# Designing a minibinder against a bacterial ArsR family regulator

The binder covers a mostly helical surface of a bacterial ArsR family transcriptional regulator, where hydrophobic side chains and exposed glycines lie among charged residues.

Target sequence: MLESLITSKTRLQLLLRFFTNPNNTAHLRQLAADFGESTNAVRVELKRLVDAKLLTHASQGRKIVYQANAAHPLFPDITSIVRKSLGIDKLVEMVLGGLGNVYLALLIGDYARGTDTGLIDIIIVGDVDQEYLRQLIELAESRIHRRIRPLVLGWEEYQSMGDRWKKEERVVLWETEKVLLGSERRSCE

Starting 66-residue binder: MSELDKLYQRAVRQIKNGDKEGFFKTFIEFNKEAFKKPEGIARGKRETKKLIKAFLAKEKAEAAAQ

Co-folded model of the target and the binder:
């Protein structure tokens, strides 16, 4: 889909990488290695996106680190477009929206980095009927043409390991007020 | 007829008519309506399971007729 709108493969990969998870940061050599592209090709496209104010950059030691510009007027629109192209919007609507007892859901792995590898890893925290979840996933997979691999945790399991994934390695797909109150309670403990 | 009943019946008709994209849209709308409140979860799960089963059975039947 987006390949038809954005003819530069490198530019598309940059948009997917930075706008799927706005907390994601990366430097030139990392991006070139991840994309299988030359540093020159990536540098050209990074400059275009920085000049358009879609990315910001900062020095971190001897490296220049890039990140999505969350203040850009088009930031929410681009984020929505790239997540839709990865099938994340349908996963949220068809699976998470149909479960009923989900406290938190996190996108992790390749899809959290904007890489469309065909296997979506998610963590689901809640009191979840696993047979029902399997049925919802089967239907969603038929629509988005990707596999979905869930890891289901109870609330207590999550609390014991919930900070395991840093913000730059995960995307929050679903979050209830109970999670927000639990976070505040944890800080008071 | 409740909004949930209307959405359910629309989804059933869309399955029968082979309107897959219409069914997916109605399914999402049904979930939003059914899972608004905690007391709707049991009914929502029950009826969603029926819709999923009916959709997948229809797909199998169509594949067998090909």
């Amino acid at each position: 889909m987006l390949e038809s709108l954005i003819t530069s493969k490198t530019r598309l990969q940059l948009l997917l990488r930075f706008f799927t998870n706005p907390n994601n940061t990366a430097h030139l050599r990392q991006l070139a290695a991840d994309f299988g592209e030359s540093t020159n090709a990536v540098r050209v496209e990074l400059k275009r996106l920085v000049d358009a104010k879609l990315l910001t950059h900062a020095s971190q030691g001897r490296k220049i680190v890039y990140q999505a510009n969350a203040a850009h007027p088009l930031f929410p629109d681009i984020t929505s477009i790239v997540r839709k192209s990865l099938g994340i919007d349908k996963l949220v609507e068809m699976v998470l929206g149909g479960l009923g007892n989900v406290y938190l859901a996190l996108l992790i792995g390749d899809y959290a980095r904007g890489t469309d590898t065909g296997l979506i890893d998610i963590i689901i925290v809640g009191d979840v009927d696993q047979e029902y979840l399997r049925q919802l996933i089967e239907l969603a997979e038929s629509r988005i043409h990707r596999r979905i691999r869930p890891l289901v945790l109870g609330w207590e399991e999550y609390q014991s390991m919930g900070d395991r994934w840093k913000k730059e390695e995960r995307v929050v797909l679903w979050e209830t007020e109970k999670v927000l109150l639990g976070s505040e309670r944890r800080s008071c403990e | 007829m409740s909004e949930l009943d209307k959405l359910y019946q629309r989804a059933v008709r869309q399955i029968k008519n082979g309107d897959k994209e219409g069914f997916f849209k109605t399914f999402i709308e049904f979930n939003k309506e059914a899972f608004k409140k905690p007391e709707g979860i049991a009914r929502g799960k029950r009826e969603t399971k029926k819709l999923i089963k009916a959709f997948l059975a229809k797909e199998k039947a169509e594949a067998a007729a090909q």

Every structure and binding outcome here is computed, and none comes from measurement. Each candidate is compared with the parent sequence, the best design so far. Substitutions are always in the binder.

## F35→Q

F35, on binder helix 2, rests against target G98. With F35→Q, is predicted binding tightened or loosened?

Result: Tightened, by the look of it, and Q35 joins the parent sequence. It hydrogen-bonds to the backbone of target G97, although binder F27 loses contact with target M94. Glycine leaves backbone exposed, which probably suits an amide better than a ring.

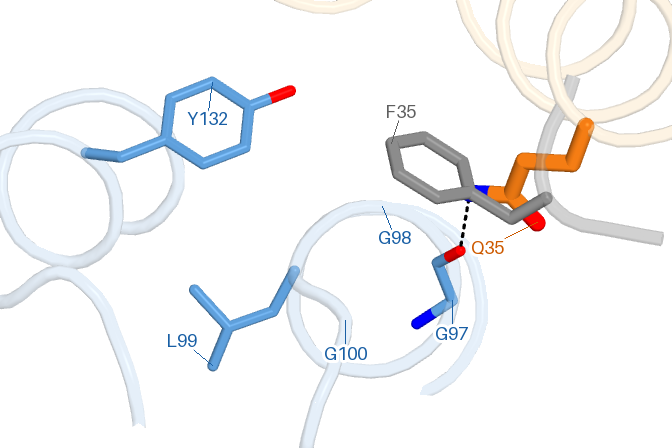
F35→Q near target G97 and G98, with the old side chain gray, the new one orange and target residues blue. These views use one predicted model apiece and draw its polar contacts as dashes; the description keeps to bonds found in a majority of the models.

## I52→R/E59→Q

On helix 3, I52 nestles against target Q135, L136 and L139, while E59 grazes target S142. Is predicted binding preserved with I52→R/E59→Q?

Result: No, it is sharply reduced, and the binder cannot be placed reliably. Burying a charge against leucines is a plausible cause, but neither substitution is tested alone.

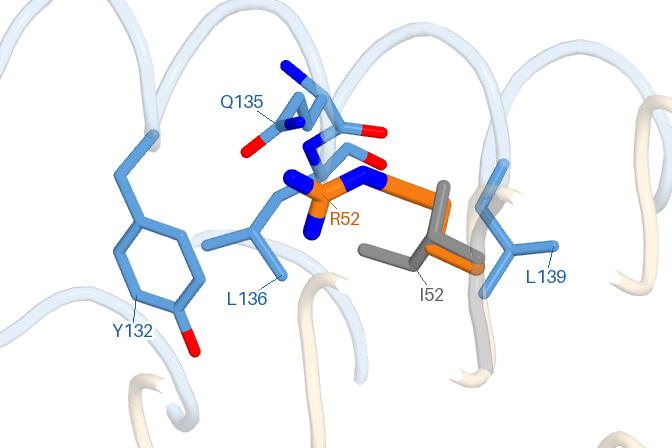
I52→R, overlaid on the parent's pose, near target Q135, L136 and L139.

## F55→N

F55, on helix 3, leans on target L139. For predicted binding, is F55→N an upgrade or a downgrade?

Result: A large downgrade, with no dependable binding position. A small polar amide probably cannot cover the leucine as a ring does.

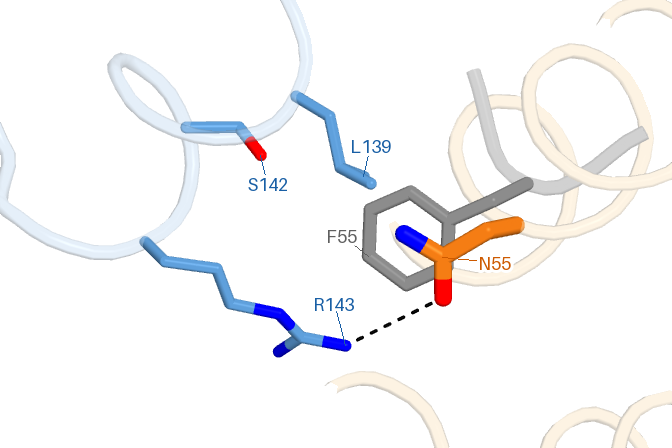
F55→N near target L139, S142 and R143.

## Q9→A

Q9, on helix 1, has no lasting target contact. Would Q9→A help or hurt the modelled interaction?

Result: Neither, really, so the parent sequence stands. Alanine makes no steady contact either, which probably explains the indifference.

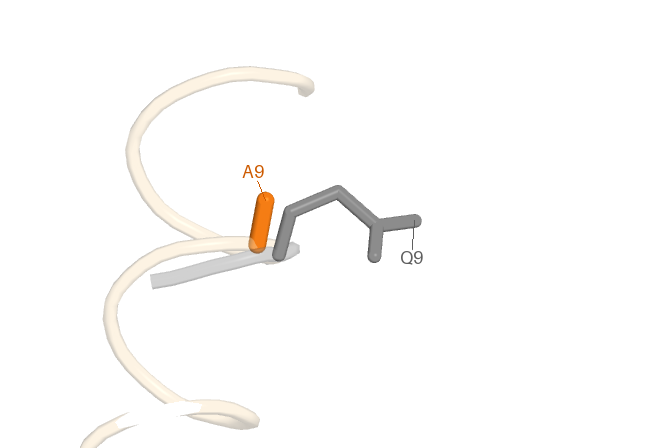
Q9→A, with no target residue close enough to draw.

## F55→A

The parent still has F55 against target L139. Does F55→A improve predicted binding?

Result: No, it is a big step backward, and the binder's placement becomes uncertain. Alanine is nonpolar but tiny, suggesting that this position needs bulk.

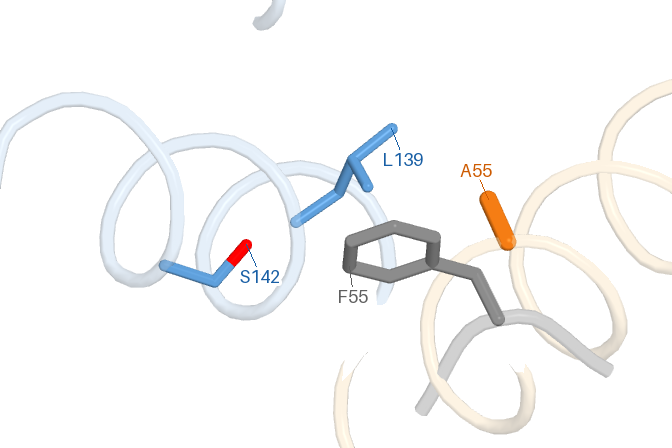
F55→A near target L139 and S142.

## Q9→A/F30→H

Neither Q9 nor F30, on helix 2, steadily touches the target. With Q9→A/F30→H, is modelled binding tightened or loosened?

Result: Tightened, it appears, and both are carried forward. Neither new residue makes steady contact, so contacts do not explain the gain. Since Q9→A alone is neutral, H30 is the likely contributor, alone or with A9.

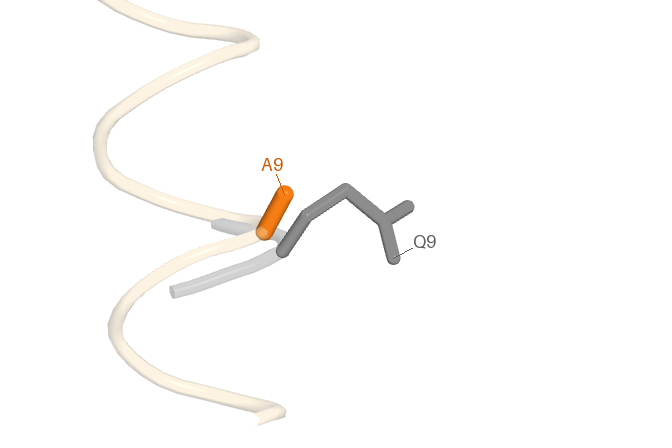
The Q9→A part of the pair, with no target residue near enough to show.

## K45→Y

K45, on helix 3, lies against target Y132 and forms a salt bridge with target D129. Is predicted binding preserved with K45→Y?

Result: No, it falls steeply, and no trustworthy pose emerges. Tyrosine lacks the positive charge and flexibility that probably suit lysine to this acidic loop residue.

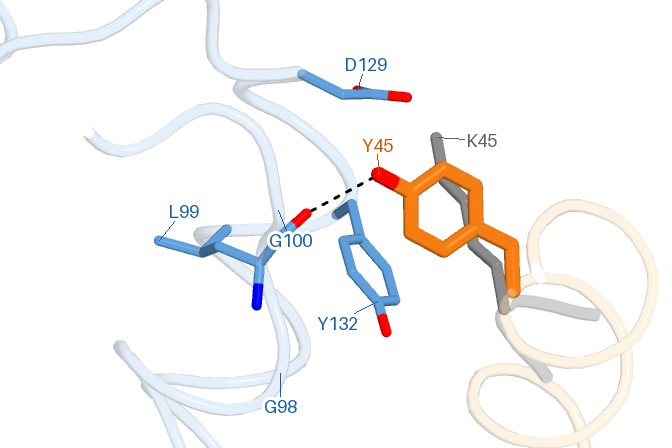
K45→Y near target D129 and Y132.

## K32→R/T48→F

K32, on helix 2, brushes target E93, and T48, on helix 3, sits against target Y132. Is K32→R/T48→F a predicted upgrade or downgrade?

Result: A severe downgrade, without a convincing bound arrangement. Arginine keeps the charge, so crowding by phenylalanine seems the likelier cause, though the pair leaves this unresolved.

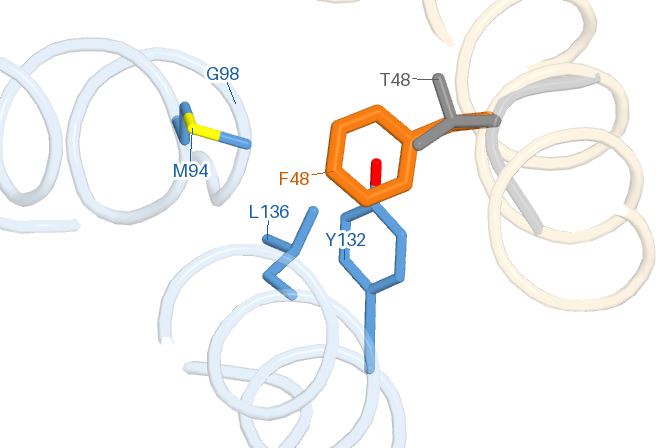
T48→F, superimposed on the parent's pose, near target Y132 and L136.

## F55→Y

Phenylalanine's ring at 55 covers target L139. Would F55→Y help or hurt the predicted interaction?

Result: It helps, and Y55 enters the parent sequence. The ring still meets L139. The added hydroxyl may suit the polar surroundings, but no new hydrogen bond appears to explain the gain.

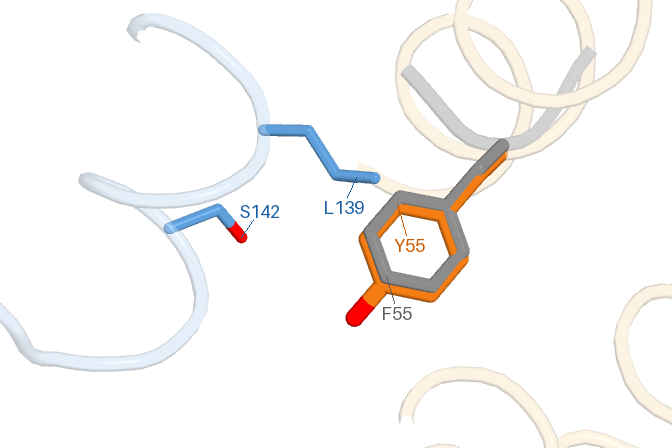
F55→Y near target L139 and S142.

## E21→D/I28→L

On helix 2, E21 forms a salt bridge with target R143, and I28 touches target E93 and M94. Does E21→D/I28→L improve modelled binding?

Result: No, it is a step backward. Both positions keep their partners, but binder F27 loses contact with target L136. Altered side-chain reach or shape may shift the helix, though neither substitution can be singled out.

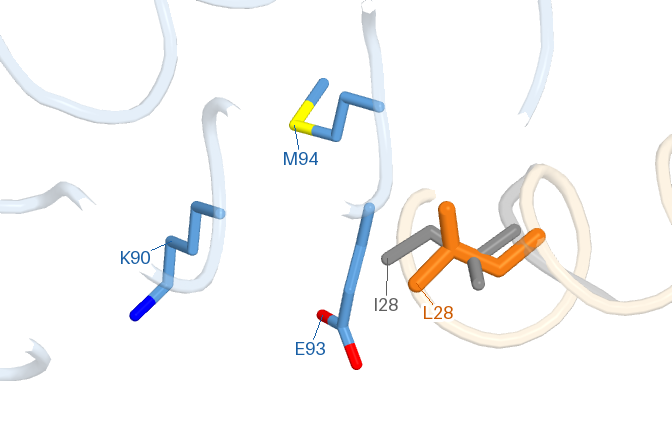
I28→L near target K90, E93 and M94.

## F24→L

F24, on helix 2, fits against target M94, L139 and R143. With F24→L, is predicted binding tightened or loosened?

Result: Loosened, by the look of it. Leucine keeps M94 and R143 but trades L139 for target K90, and binder I28 loses M94. The smaller side chain apparently cannot span the gap between the target helices.

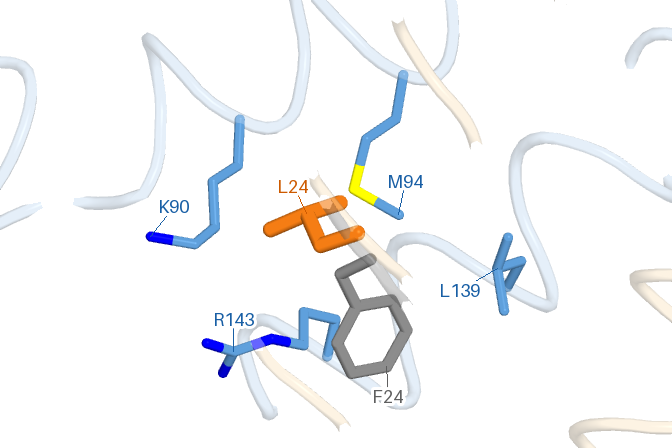
F24→L among target K90, M94, L139 and R143.

## F24→W/E59→R

F24 bridges target M94, L139 and R143, and E59 now hydrogen-bonds to target S142. Is computed binding preserved with F24→W/E59→R?

Result: No, it is greatly reduced, leaving the pose in doubt. Tryptophan may be too large, or arginine may lose the hydrogen bond and repel R143; these effects cannot be separated.

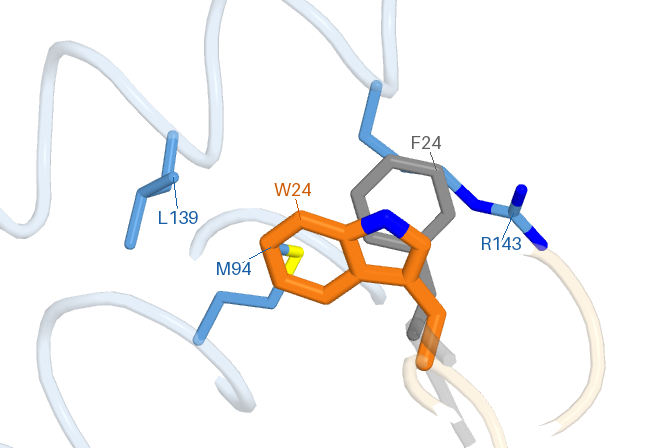
F24→W near target M94, L139 and R143.

## I28→P

I28 rests on target E93 and M94. For predicted binding, is I28→P an upgrade or a downgrade?

Result: Neither; it is a sideways move, and the parent keeps I28. Proline touches only E93, so this position's M94 contact seems dispensable. Proline usually disrupts helices, making the tolerance surprising.

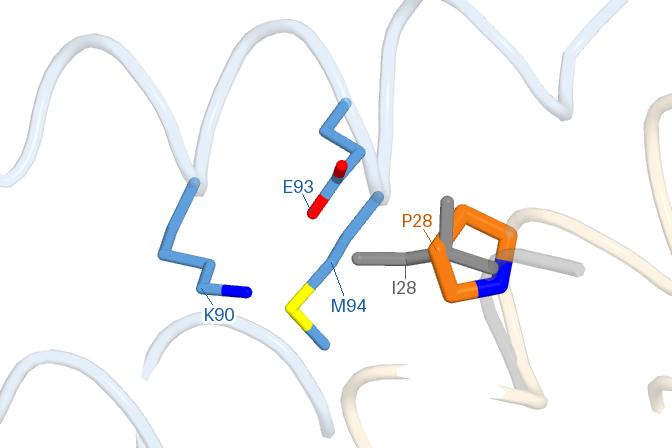
I28→P near target E93 and M94.

## T48→D

T48 is in contact with target Y132. Would T48→D help or hurt the modelled interaction?

Result: It hurts badly. Aspartate still touches Y132 and hydrogen-bonds to it, as binder N31 now does too. Those bonds may not repay the cost of partly burying a negative charge.

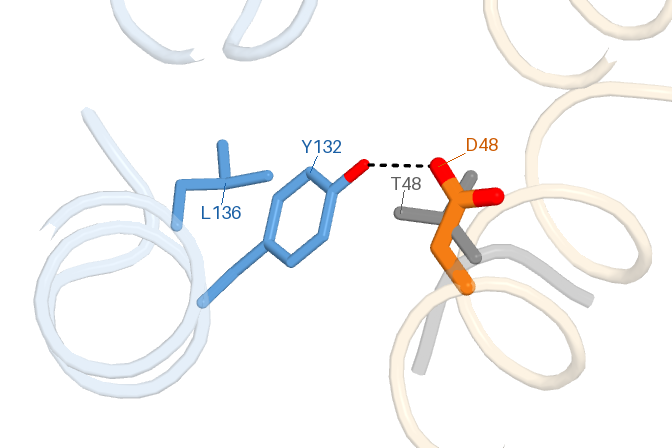
T48→D near target Y132 and L136.

## Y55→H

Y55 lies over target L139. Does Y55→H improve predicted binding?

Result: No, it is a major step backward, although histidine still touches L139. Its smaller, more polar ring probably covers the leucine less well, consistent with the asparagine and alanine candidates.

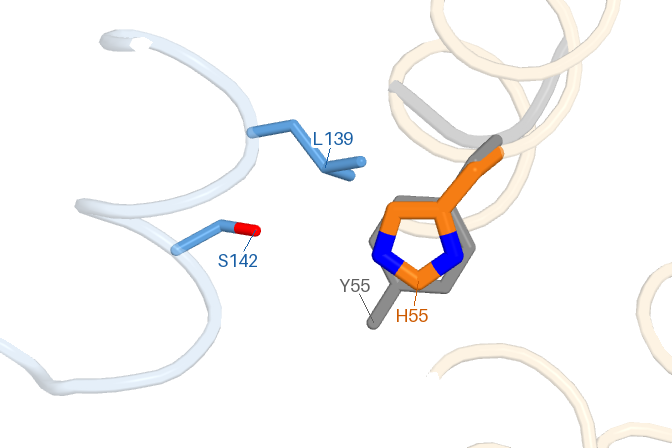
Y55→H near target L139 and S142.

## What does this target want from a binder?

The best design combines Q9→A/F30→H/F35→Q/F55→Y. It has a confidently modelled interface and is predicted to bind far better than the start.

Final sequence: MSELDKLYARAVRQIKNGDKEGFFKTFIEHNKEAQKKPEGIARGKRETKKLIKAYLAKEKAEAAAQ

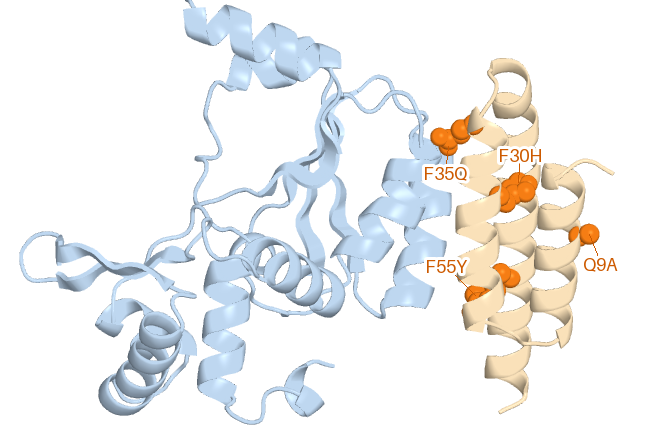
The final complex, with the target pale blue, the binder pale orange and side chains differing from the start as orange spheres.

The predictions favor hydrophobic cover for target M94, L136 and L139, supplied by binder F23, F24, F27, I52 and Y55. Binder position 24 prefers phenylalanine to leucine, and 55 wants a six-membered aromatic ring, with tyrosine the best tried.

Around this core, they favor glutamine at binder 35 for the target G97 backbone, lysine at 45 for target D129, and small, uncharged threonine at 48 against target Y132. Binder E21 and E59 pair with target R143 and S142, though neither is tested alone. Histidine at binder 30 appears useful without steady contact, while 9 and 28 tolerate some change.

The predictions discourage small side chains or histidine at binder 55, tyrosine at 45 and aspartate at 48. Arginine at 52 and larger residues at 24 or 48 are suspect, but appear only in paired substitutions. Extra hydrogen bonds alone do not ensure better predicted binding.